# Mutating an antibody Fv against a LuxR family regulator

The starting antibody Fv sat across a largely helical surface of a LuxR family transcriptional regulator from Bacteroidota. All complexes here were modeled, and their binding outcomes are predictions rather than measurements.

Target: MEKVKRVLDENEYIRNNYKKFALLTKREKEILTLLSIGKSSMEIADQLFISKETVATHRKNIIRKLDVKSFAELLRFALAFDLITD

Starting design: VH: EVQLLESGGGLVQPGGSLRLSCAASGFTFSKHSMSWVRQAPGKGLEWVSSITFWSDTPYYADSVKGRFTISRDNSKNTLYLQMNSLRAEDTAVYYCARWSYSRRRSSTALDVWGQGTTVTVSS VL: QAVLTQPASLSASPGASASLTCTLRSGISVGDHYIYWYQQKPGSPPQYLLRYLSESDKQQGSGVPSRFSGSKDASANAGILLISGLQSEDEADYYCMIILDGSMVFGGGTKLTVL

Computed backbone of the complex, before any changes:
């Protein structure tokens, strides 16, 4: 019962947000993944071989495209779309 | 345990081609950026190329741009380096290295290195 | 001008300390970069030692003894690897590394001799 309810809630969340997810570029998905596991902009910059200023720009674009207001919302989005798999 | 194993090195003539492979095991390969770093005999470490994990965005040292191509196959847990138009100065041990990824640690570094594969370019 | 400059060699006595420097080229501020440090012994691949941005943002590699530490000298525009309580097994080549936009750069390396 609880597992079935959770699957149904996840499917509804995905249906309501897949258009926002589709607006993200591959690079933005990489940055979202690293943000979701708590990496700093400088850590993300080093791992992706870009400047921290470029990371900051992508971060702003991700927040705008997803219309998220908190880290908790960002994390929920990343979990729903399988960016965090462990 | 976490392992990287390079292969595909050998003796090749100038102007020739060679493809290096790096087999990964013991971790979720598709979550890690990867790099090739080389070391000529008696010399220091020289970065060759890197590739990110999802966008597969490649980066190259100026000395290899247009000649080398980095790629990955996440279904085979394998990193590749296609080397074309080889020159004597490409002679080196080529290391495969992984960029760390951890939900619980903020660490980012080339933390695991393979044992290397030797490329010799000579007439 | 090289992006990262390391002295070619350094000697120190067992039990003493060694301070290995990694100087960044003019125009690149040491304060803006993680400085990564690697140890390499003959016939072996490099091993990750640590990275250092600041005292509040530093990381020791897995299994790396605490006698290895990082710091920076802002006036010299340099990263520093300090090895205290030198042991014979610390004799190795040491490389610093930074990430720049679109590239990864290693220093030329320092050969540490323990005598």

Numbering is sequential along each chain. Binder residues are marked VH or VL; unmarked residues belong to the target.

CDR-H2 surrounded Glu30 with hydrogen bonds and aromatic rings, while CDR-H3 covered Leu34, Ile37, Lys39 and Gln47. VL faced Met42, Glu43 and Asp46, and both chains enclosed Phe49.

## VH Tyr101Ser/Ser106Pro/Ser107Ile, VL Gly102Ser

VH Tyr101 lay against Leu34 and Ile37, and VH Ser106 grazed the target. The backbones of VH Ser107 and VL Gly102 hydrogen-bonded to Lys39 and Phe49, respectively. Predicted binding was much weaker than at the start, with no reliable pose. Losing aromatic cover over a hydrophobic patch may have contributed.

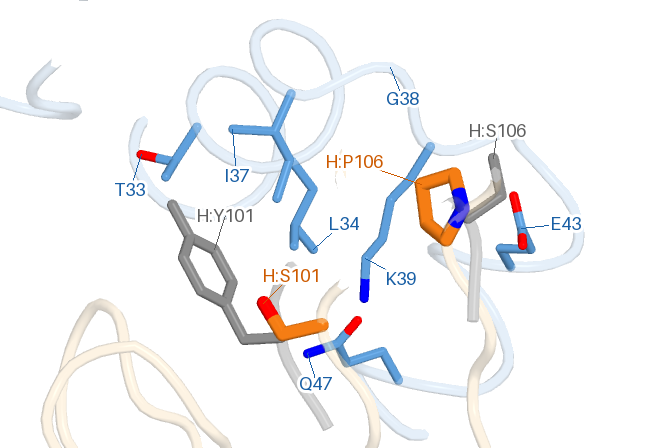
VH Tyr101Ser/Ser106Pro near Leu34, Ile37 and Lys39, with old side chains gray, new ones orange and target residues blue. Only one of the repeated predictions is pictured each time, with dashes for its possible hydrogen bonds; the discussion ignores those that don't recur across predictions.

## VH Ser50Phe/Phe53Leu/Trp54Ser/Tyr59Met

VH Ser50 and VH Tyr59 touched Phe49, while VH Phe53 and VH Trp54 flanked Glu30. Predicted affinity fell sharply. The candidate could not be placed confidently, but removing three rings plausibly dismantled much of the packing.

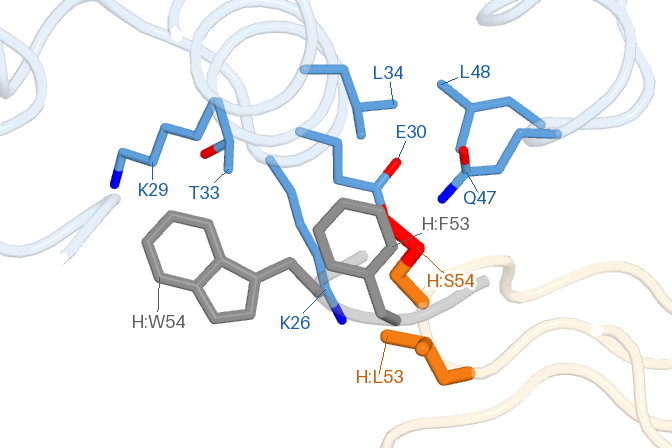
VH Phe53Leu/Trp54Ser beside Lys29, Glu30 and Leu34.

## VH Lys31Phe/Phe53Tyr/Arg105Trp/Thr108Arg

In order, the old residues contacted Leu83, the helix around Thr33, Lys39 and Glu43. Predicted binding was far weaker, and the pose was uncertain. Added bulk at several sites may have prevented a close fit.

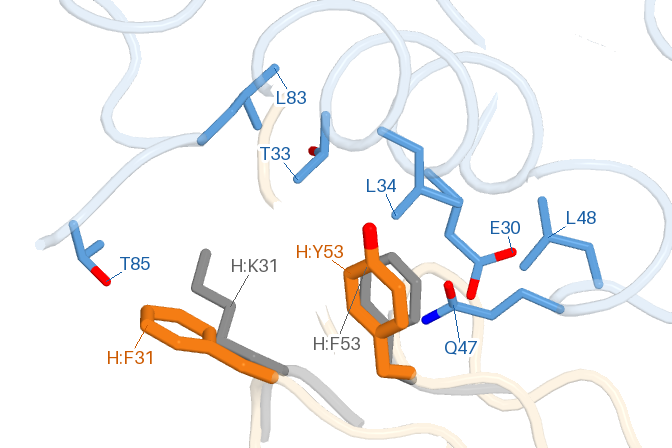
VH Lys31Phe/Phe53Tyr overlaid on the earlier pose, near Thr33, Leu34 and Leu83.

## VH Tyr59Leu, VL Ile99Arg

VH Tyr59 hydrogen-bonded to Arg27 and the Leu48 backbone, and both old residues touched Phe49. Predicted affinity fell steeply, leaving no dependable pose. Leucine lacks tyrosine's hydroxyl, and a long, charged arginine may fit poorly beside Phe49.

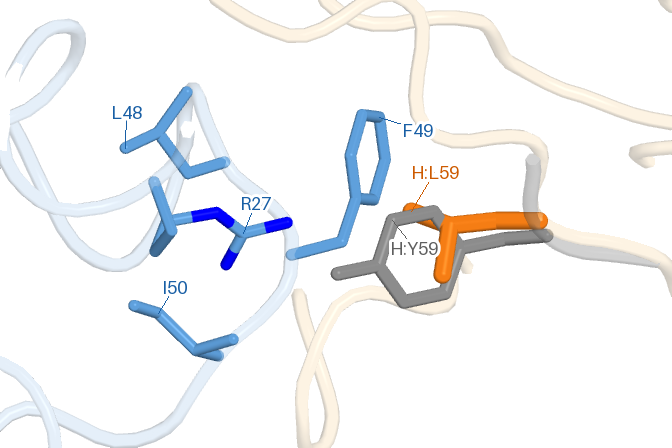
VH Tyr59Leu overlaid on the earlier pose, near Arg27, Leu48 and Phe49.

## VH Ser33Gln/Tyr59Glu/Ser102Val, VL Arg51Tyr

VH Ser33 hydrogen-bonded to the Gln47 backbone, VH Tyr59 bridged Arg27 and Leu48, and VH Ser102 brushed Ile37. VL Arg51 formed a salt bridge with Glu43. This candidate had much weaker predicted binding. Its contacts were unresolved, though losing that charge pair could have mattered.

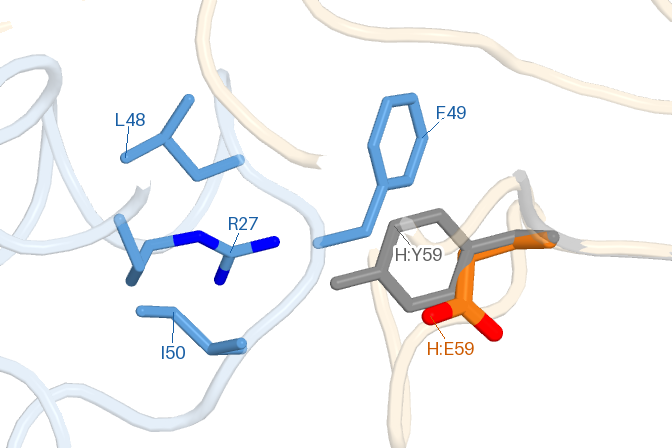
VH Tyr59Glu superimposed on the earlier pose beside Arg27 and Phe49.

## VL Tyr36Gly/Arg51Asn

VL Tyr36 hydrogen-bonded to Asp46, a helical turn from where VL Arg51 met Glu43. A large fall in predicted affinity followed, without a trustworthy pose. Both carboxylates probably lost their partners.

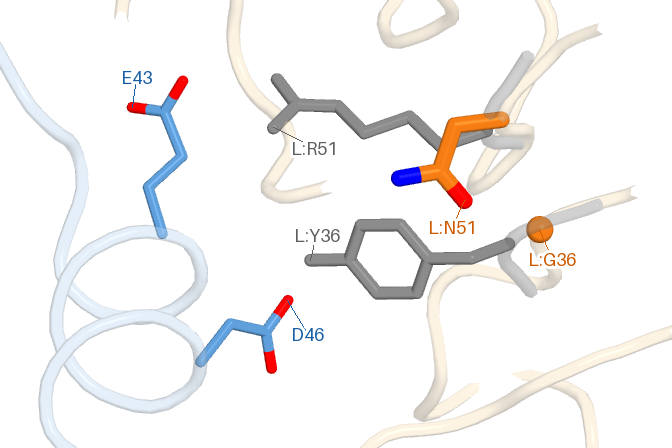
VL Tyr36Gly/Arg51Asn opposite Glu43 and Asp46.

## VH Ser33Arg/Phe53Gly, VL Arg51Lys/Met104Leu

VH Ser33 met Gln47, and VH Phe53 covered Glu30, Thr33 and Leu34. VL Arg51 paired with Glu43, and VL Met104 touched Phe49. Predicted binding was far weaker. No clear pose emerged, but glycine may have left a cavity where the ring had been.

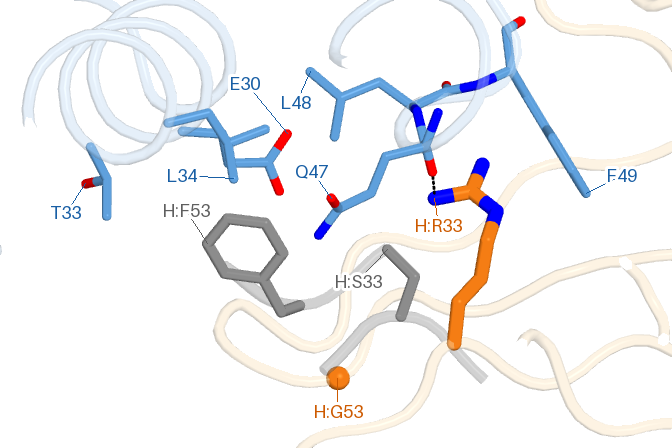
VH Ser33Arg/Phe53Gly near Glu30, Leu34 and Gln47.

## VH Trp99Ser, VL Ile99Trp

VH Trp99 rested on Gln47, and VL Ile99 on Asp46 and Phe49. Predicted affinity fell heavily, and placement was uncertain. The pair may have opened a gap in VH while crowding VL.

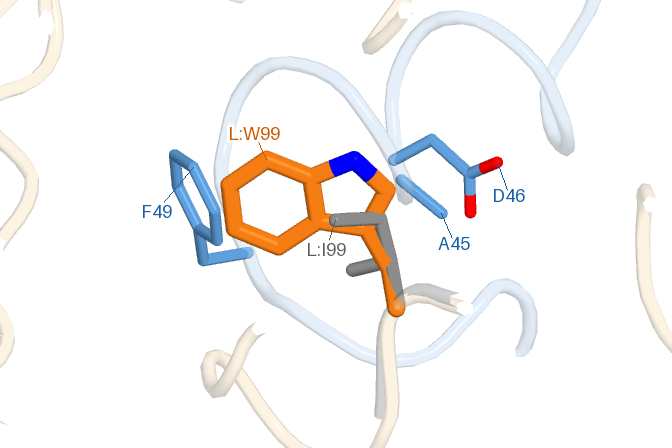
VL Ile99Trp overlaid on the earlier pose beside Asp46 and Phe49.

## VH Phe53Tyr/Tyr101Arg/Ser106Arg, VL Arg51Tyr

VH Phe53 and VH Tyr101 shared Leu34, VH Ser106 skimmed Lys39, and VL Arg51 held Glu43. Predicted binding was much weaker, so the starting design remained the current lead. With no reliable pose, disrupted packing and a missing salt bridge are only possible explanations.

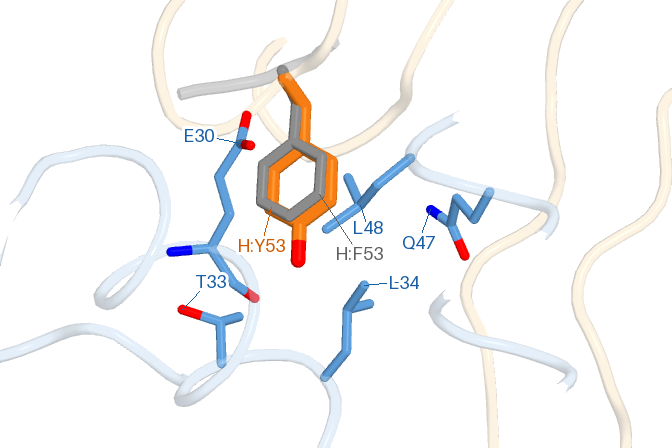
VH Phe53Tyr superimposed on the earlier pose near Glu30, Thr33 and Leu34.

## VH Trp54Phe/Trp99Arg

VH Trp54 lay against Lys29, Glu30 and Leu83, and VH Trp99 against Gln47. Predicted affinity rose, making this candidate the current lead.

VH Phe54 kept the old contacts and added Lys26, while VH Arg99 hydrogen-bonded to the Asp46 backbone. A smaller ring apparently sufficed, and a cationic donor probably suited this acidic region. The gain came despite lost hydrogen bonds from VH Ser107 and VL Gly102.

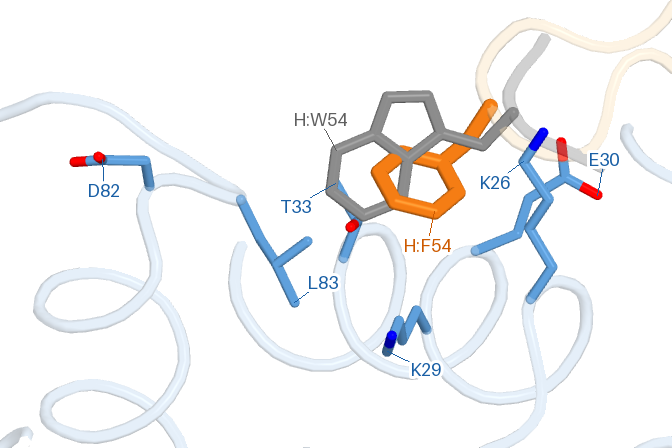
VH Trp54Phe among Lys26, Lys29, Glu30 and Leu83.

## VH Phe53Trp/Thr108Glu, VL Tyr34Leu/Gly102Leu

VH Phe53 sat against Thr33 and Leu34, VH Thr108 and VL Tyr34 both touched Glu43, and VL Gly102 grazed Phe49. Against the current lead, predicted binding was far weaker, with no convincing pose. Tryptophan may have been too large, and glutamate may have repelled Glu43.

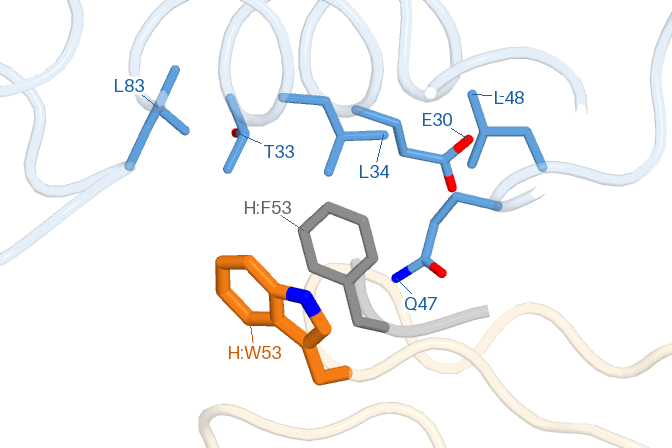
VH Phe53Trp beside Glu30, Thr33 and Leu34.

## VH Ser30Arg/Ser33Val/Arg104Gly, VL Ile99Val

VH Ser30 and VH Arg104 had no stable contacts, VH Ser33 now only brushed Gln47, and VL Ile99 touched Asp46 and Phe49. Predicted binding was stronger, and all four mutations were carried forward.

VH Val33 packed against Gln47, and the VH Gly104 backbone hydrogen-bonded to Ile37 and Lys39. Nearby, VH Ser100 and VH Arg105 gained contacts, suggesting that glycine's flexibility let CDR-H3 settle closer. VL Val99 preserved the earlier packing, while VH Arg30 found no steady partner.

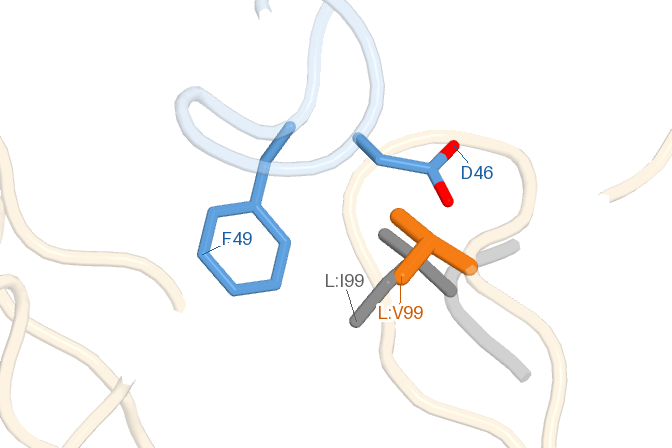
VL Ile99Val next to Asp46 and Phe49.

## VH Lys31Asn/Ser100Gly/Thr108Gly, VL Asp32Gly

VH Lys31 only skimmed Ile84, as VL Asp32 did Met42. The VH Ser100 backbone hydrogen-bonded to Gln47, and VH Thr108 touched Glu43. Predicted affinity rose, and this became the current lead.

VH Asn31 hydrogen-bonded to the Leu83 backbone, VH Arg30 now formed a salt bridge with Asp82, and VH Thr28 bonded to Thr85. VH Gly100 kept its backbone bond, while the other new glycines made only glancing contact. The shorter asparagine may have helped CDR-H1 engage the target's C-terminal loop, outweighing contacts lost elsewhere, including the VH Val33 packing.

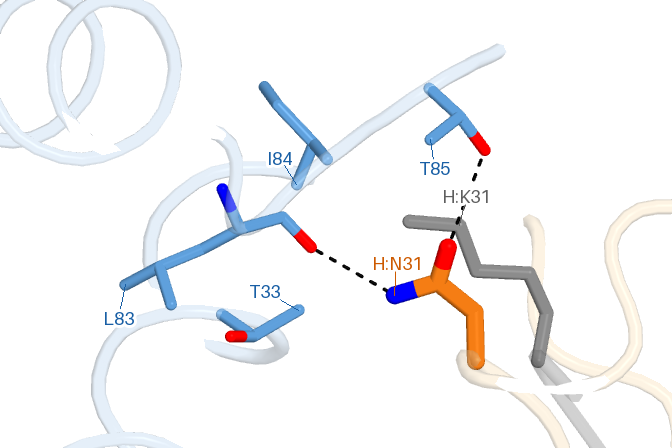
VH Lys31Asn beside Leu83, Ile84 and Thr85.

## VH Phe54Pro/Tyr59Thr

VH Phe54 gave Glu30 both packing and a backbone hydrogen bond, while VH Tyr59 reached Arg27, Leu48 and Phe49. Predicted binding became much weaker, and the pose unreliable. Proline has no backbone NH to donate, and threonine was probably too short to replace tyrosine.

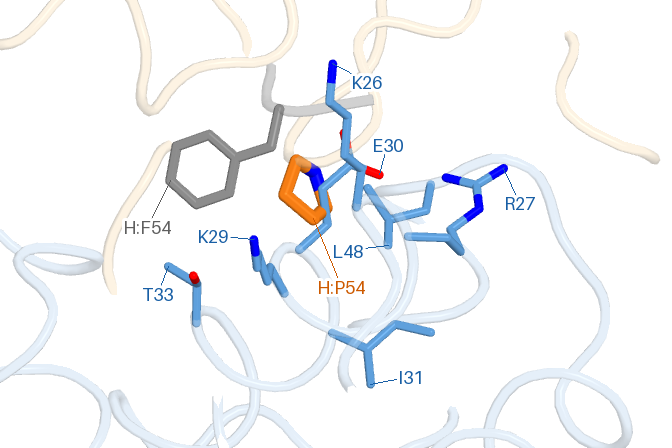
VH Phe54Pro overlaid on the earlier pose near Lys29 and Glu30.

## VH Arg30Asn/Tyr101Arg, VL Tyr36Phe/Leu53Ser

VH Arg30 paired with Asp82, and VH Tyr101 covered Thr33, Leu34 and Ile37. VL Tyr36 hydrogen-bonded to Asp46, and VL Leu53 touched Met42. Predicted affinity fell.

VH Asn30 lost the salt bridge, and VH Arg101 retained only a backbone bond to Lys39. VL Phe36 packed without hydrogen bonding, and VL Ser53 scarcely reached Met42. These losses likely outweighed new CDR-L3 contacts with Phe49 and Ile50.

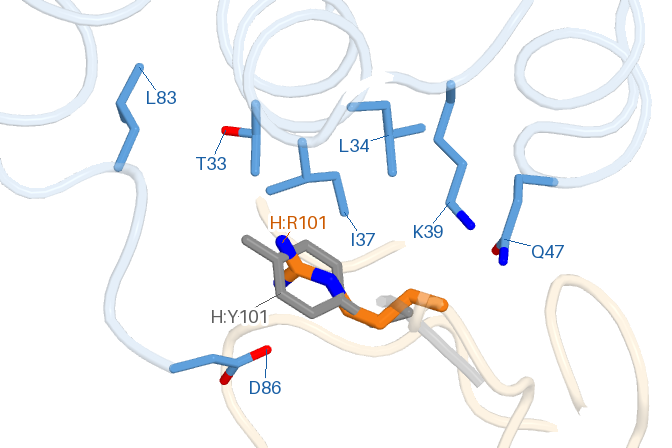
VH Tyr101Arg near Thr33, Leu34, Ile37 and Lys39.

## VH Ser50Asn/Asp56Pro, VL Arg51Lys/Gly102Lys

VH Ser50 touched Phe49, and VL Arg51 paired with Glu43. VH Asp56 and VL Gly102 grazed Glu30 and Phe49, respectively. Predicted binding was weaker, and the current lead stood.

VH Asn50 still packed against Phe49, and VL Lys102 gained a backbone bond to it. However, VL Lys51 lost the salt bridge, and VH Thr28, VH Tyr59 and VH Tyr101 lost hydrogen bonds. Holding Glu43 may require arginine's reach as well as its charge.

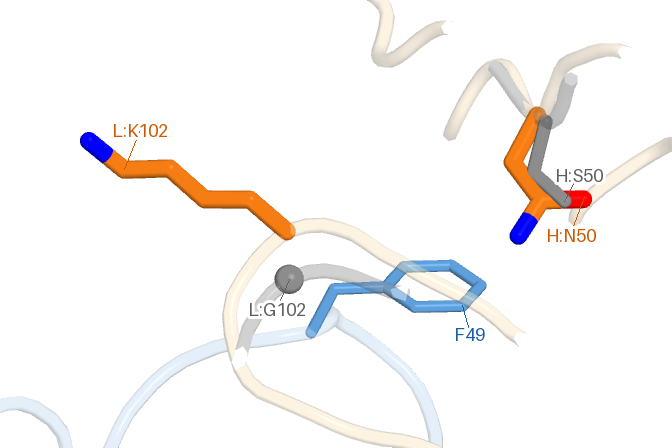
VH Ser50Asn and VL Gly102Lys around Phe49.

## The resulting design and the target's preferences

The best design combined VH Ser30Arg/Lys31Asn/Ser33Val/Trp54Phe/Trp99Arg/Ser100Gly/Arg104Gly/Thr108Gly with VL Asp32Gly/Ile99Val. Its modeled interface was confident, and its predicted binding was far stronger than at the start.

Final design: VH: EVQLLESGGGLVQPGGSLRLSCAASGFTFRNHVMSWVRQAPGKGLEWVSSITFFSDTPYYADSVKGRFTISRDNSKNTLYLQMNSLRAEDTAVYYCARRGYSRGRSSGALDVWGQGTTVTVSS VL: QAVLTQPASLSASPGASASLTCTLRSGISVGGHYIYWYQQKPGSPPQYLLRYLSESDKQQGSGVPSRFSGSKDASANAGILLISGLQSEDEADYYCMIVLDGSMVFGGGTKLTVL

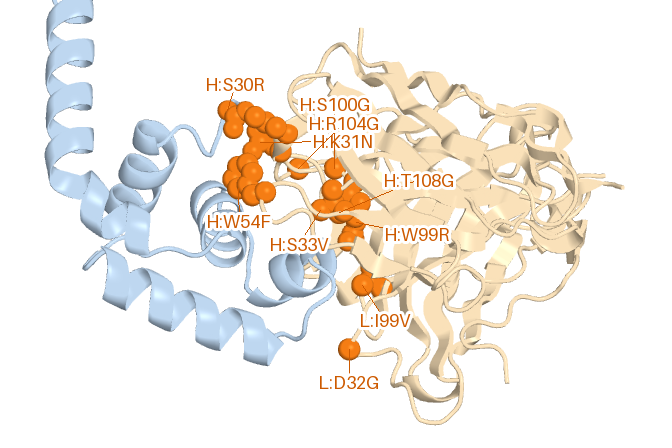
The final complex, with the target pale blue, the binder pale orange and mutated side chains as orange spheres.

No mutation was tested alone, so individual preferences remain inferences. The predictions favored aromatic packing from VH Phe53, VH Phe54 and VH Tyr101 along the helix spanning Lys29 to Ile37, with CDR-H2 hydrogen bonds around Glu30. Beside Phe49, they favored VH Tyr59 and a modest aliphatic side chain at VL 99.

They also favored partners for the other acidic residues: VL Arg51 for Glu43, VH Arg30 for Asp82, and VL Tyr36 with VH Arg99 for Asp46, where that arginine ultimately formed a salt bridge. A short polar residue at VH 31 and glycines in CDR-H3 accompanied gains.

The predictions argued against replacing VH Phe53, VH Tyr59 or VL Arg51, even conservatively where that was tried, against removing the rings at VH 54 or VH 101, and against placing a large side chain at VL 99.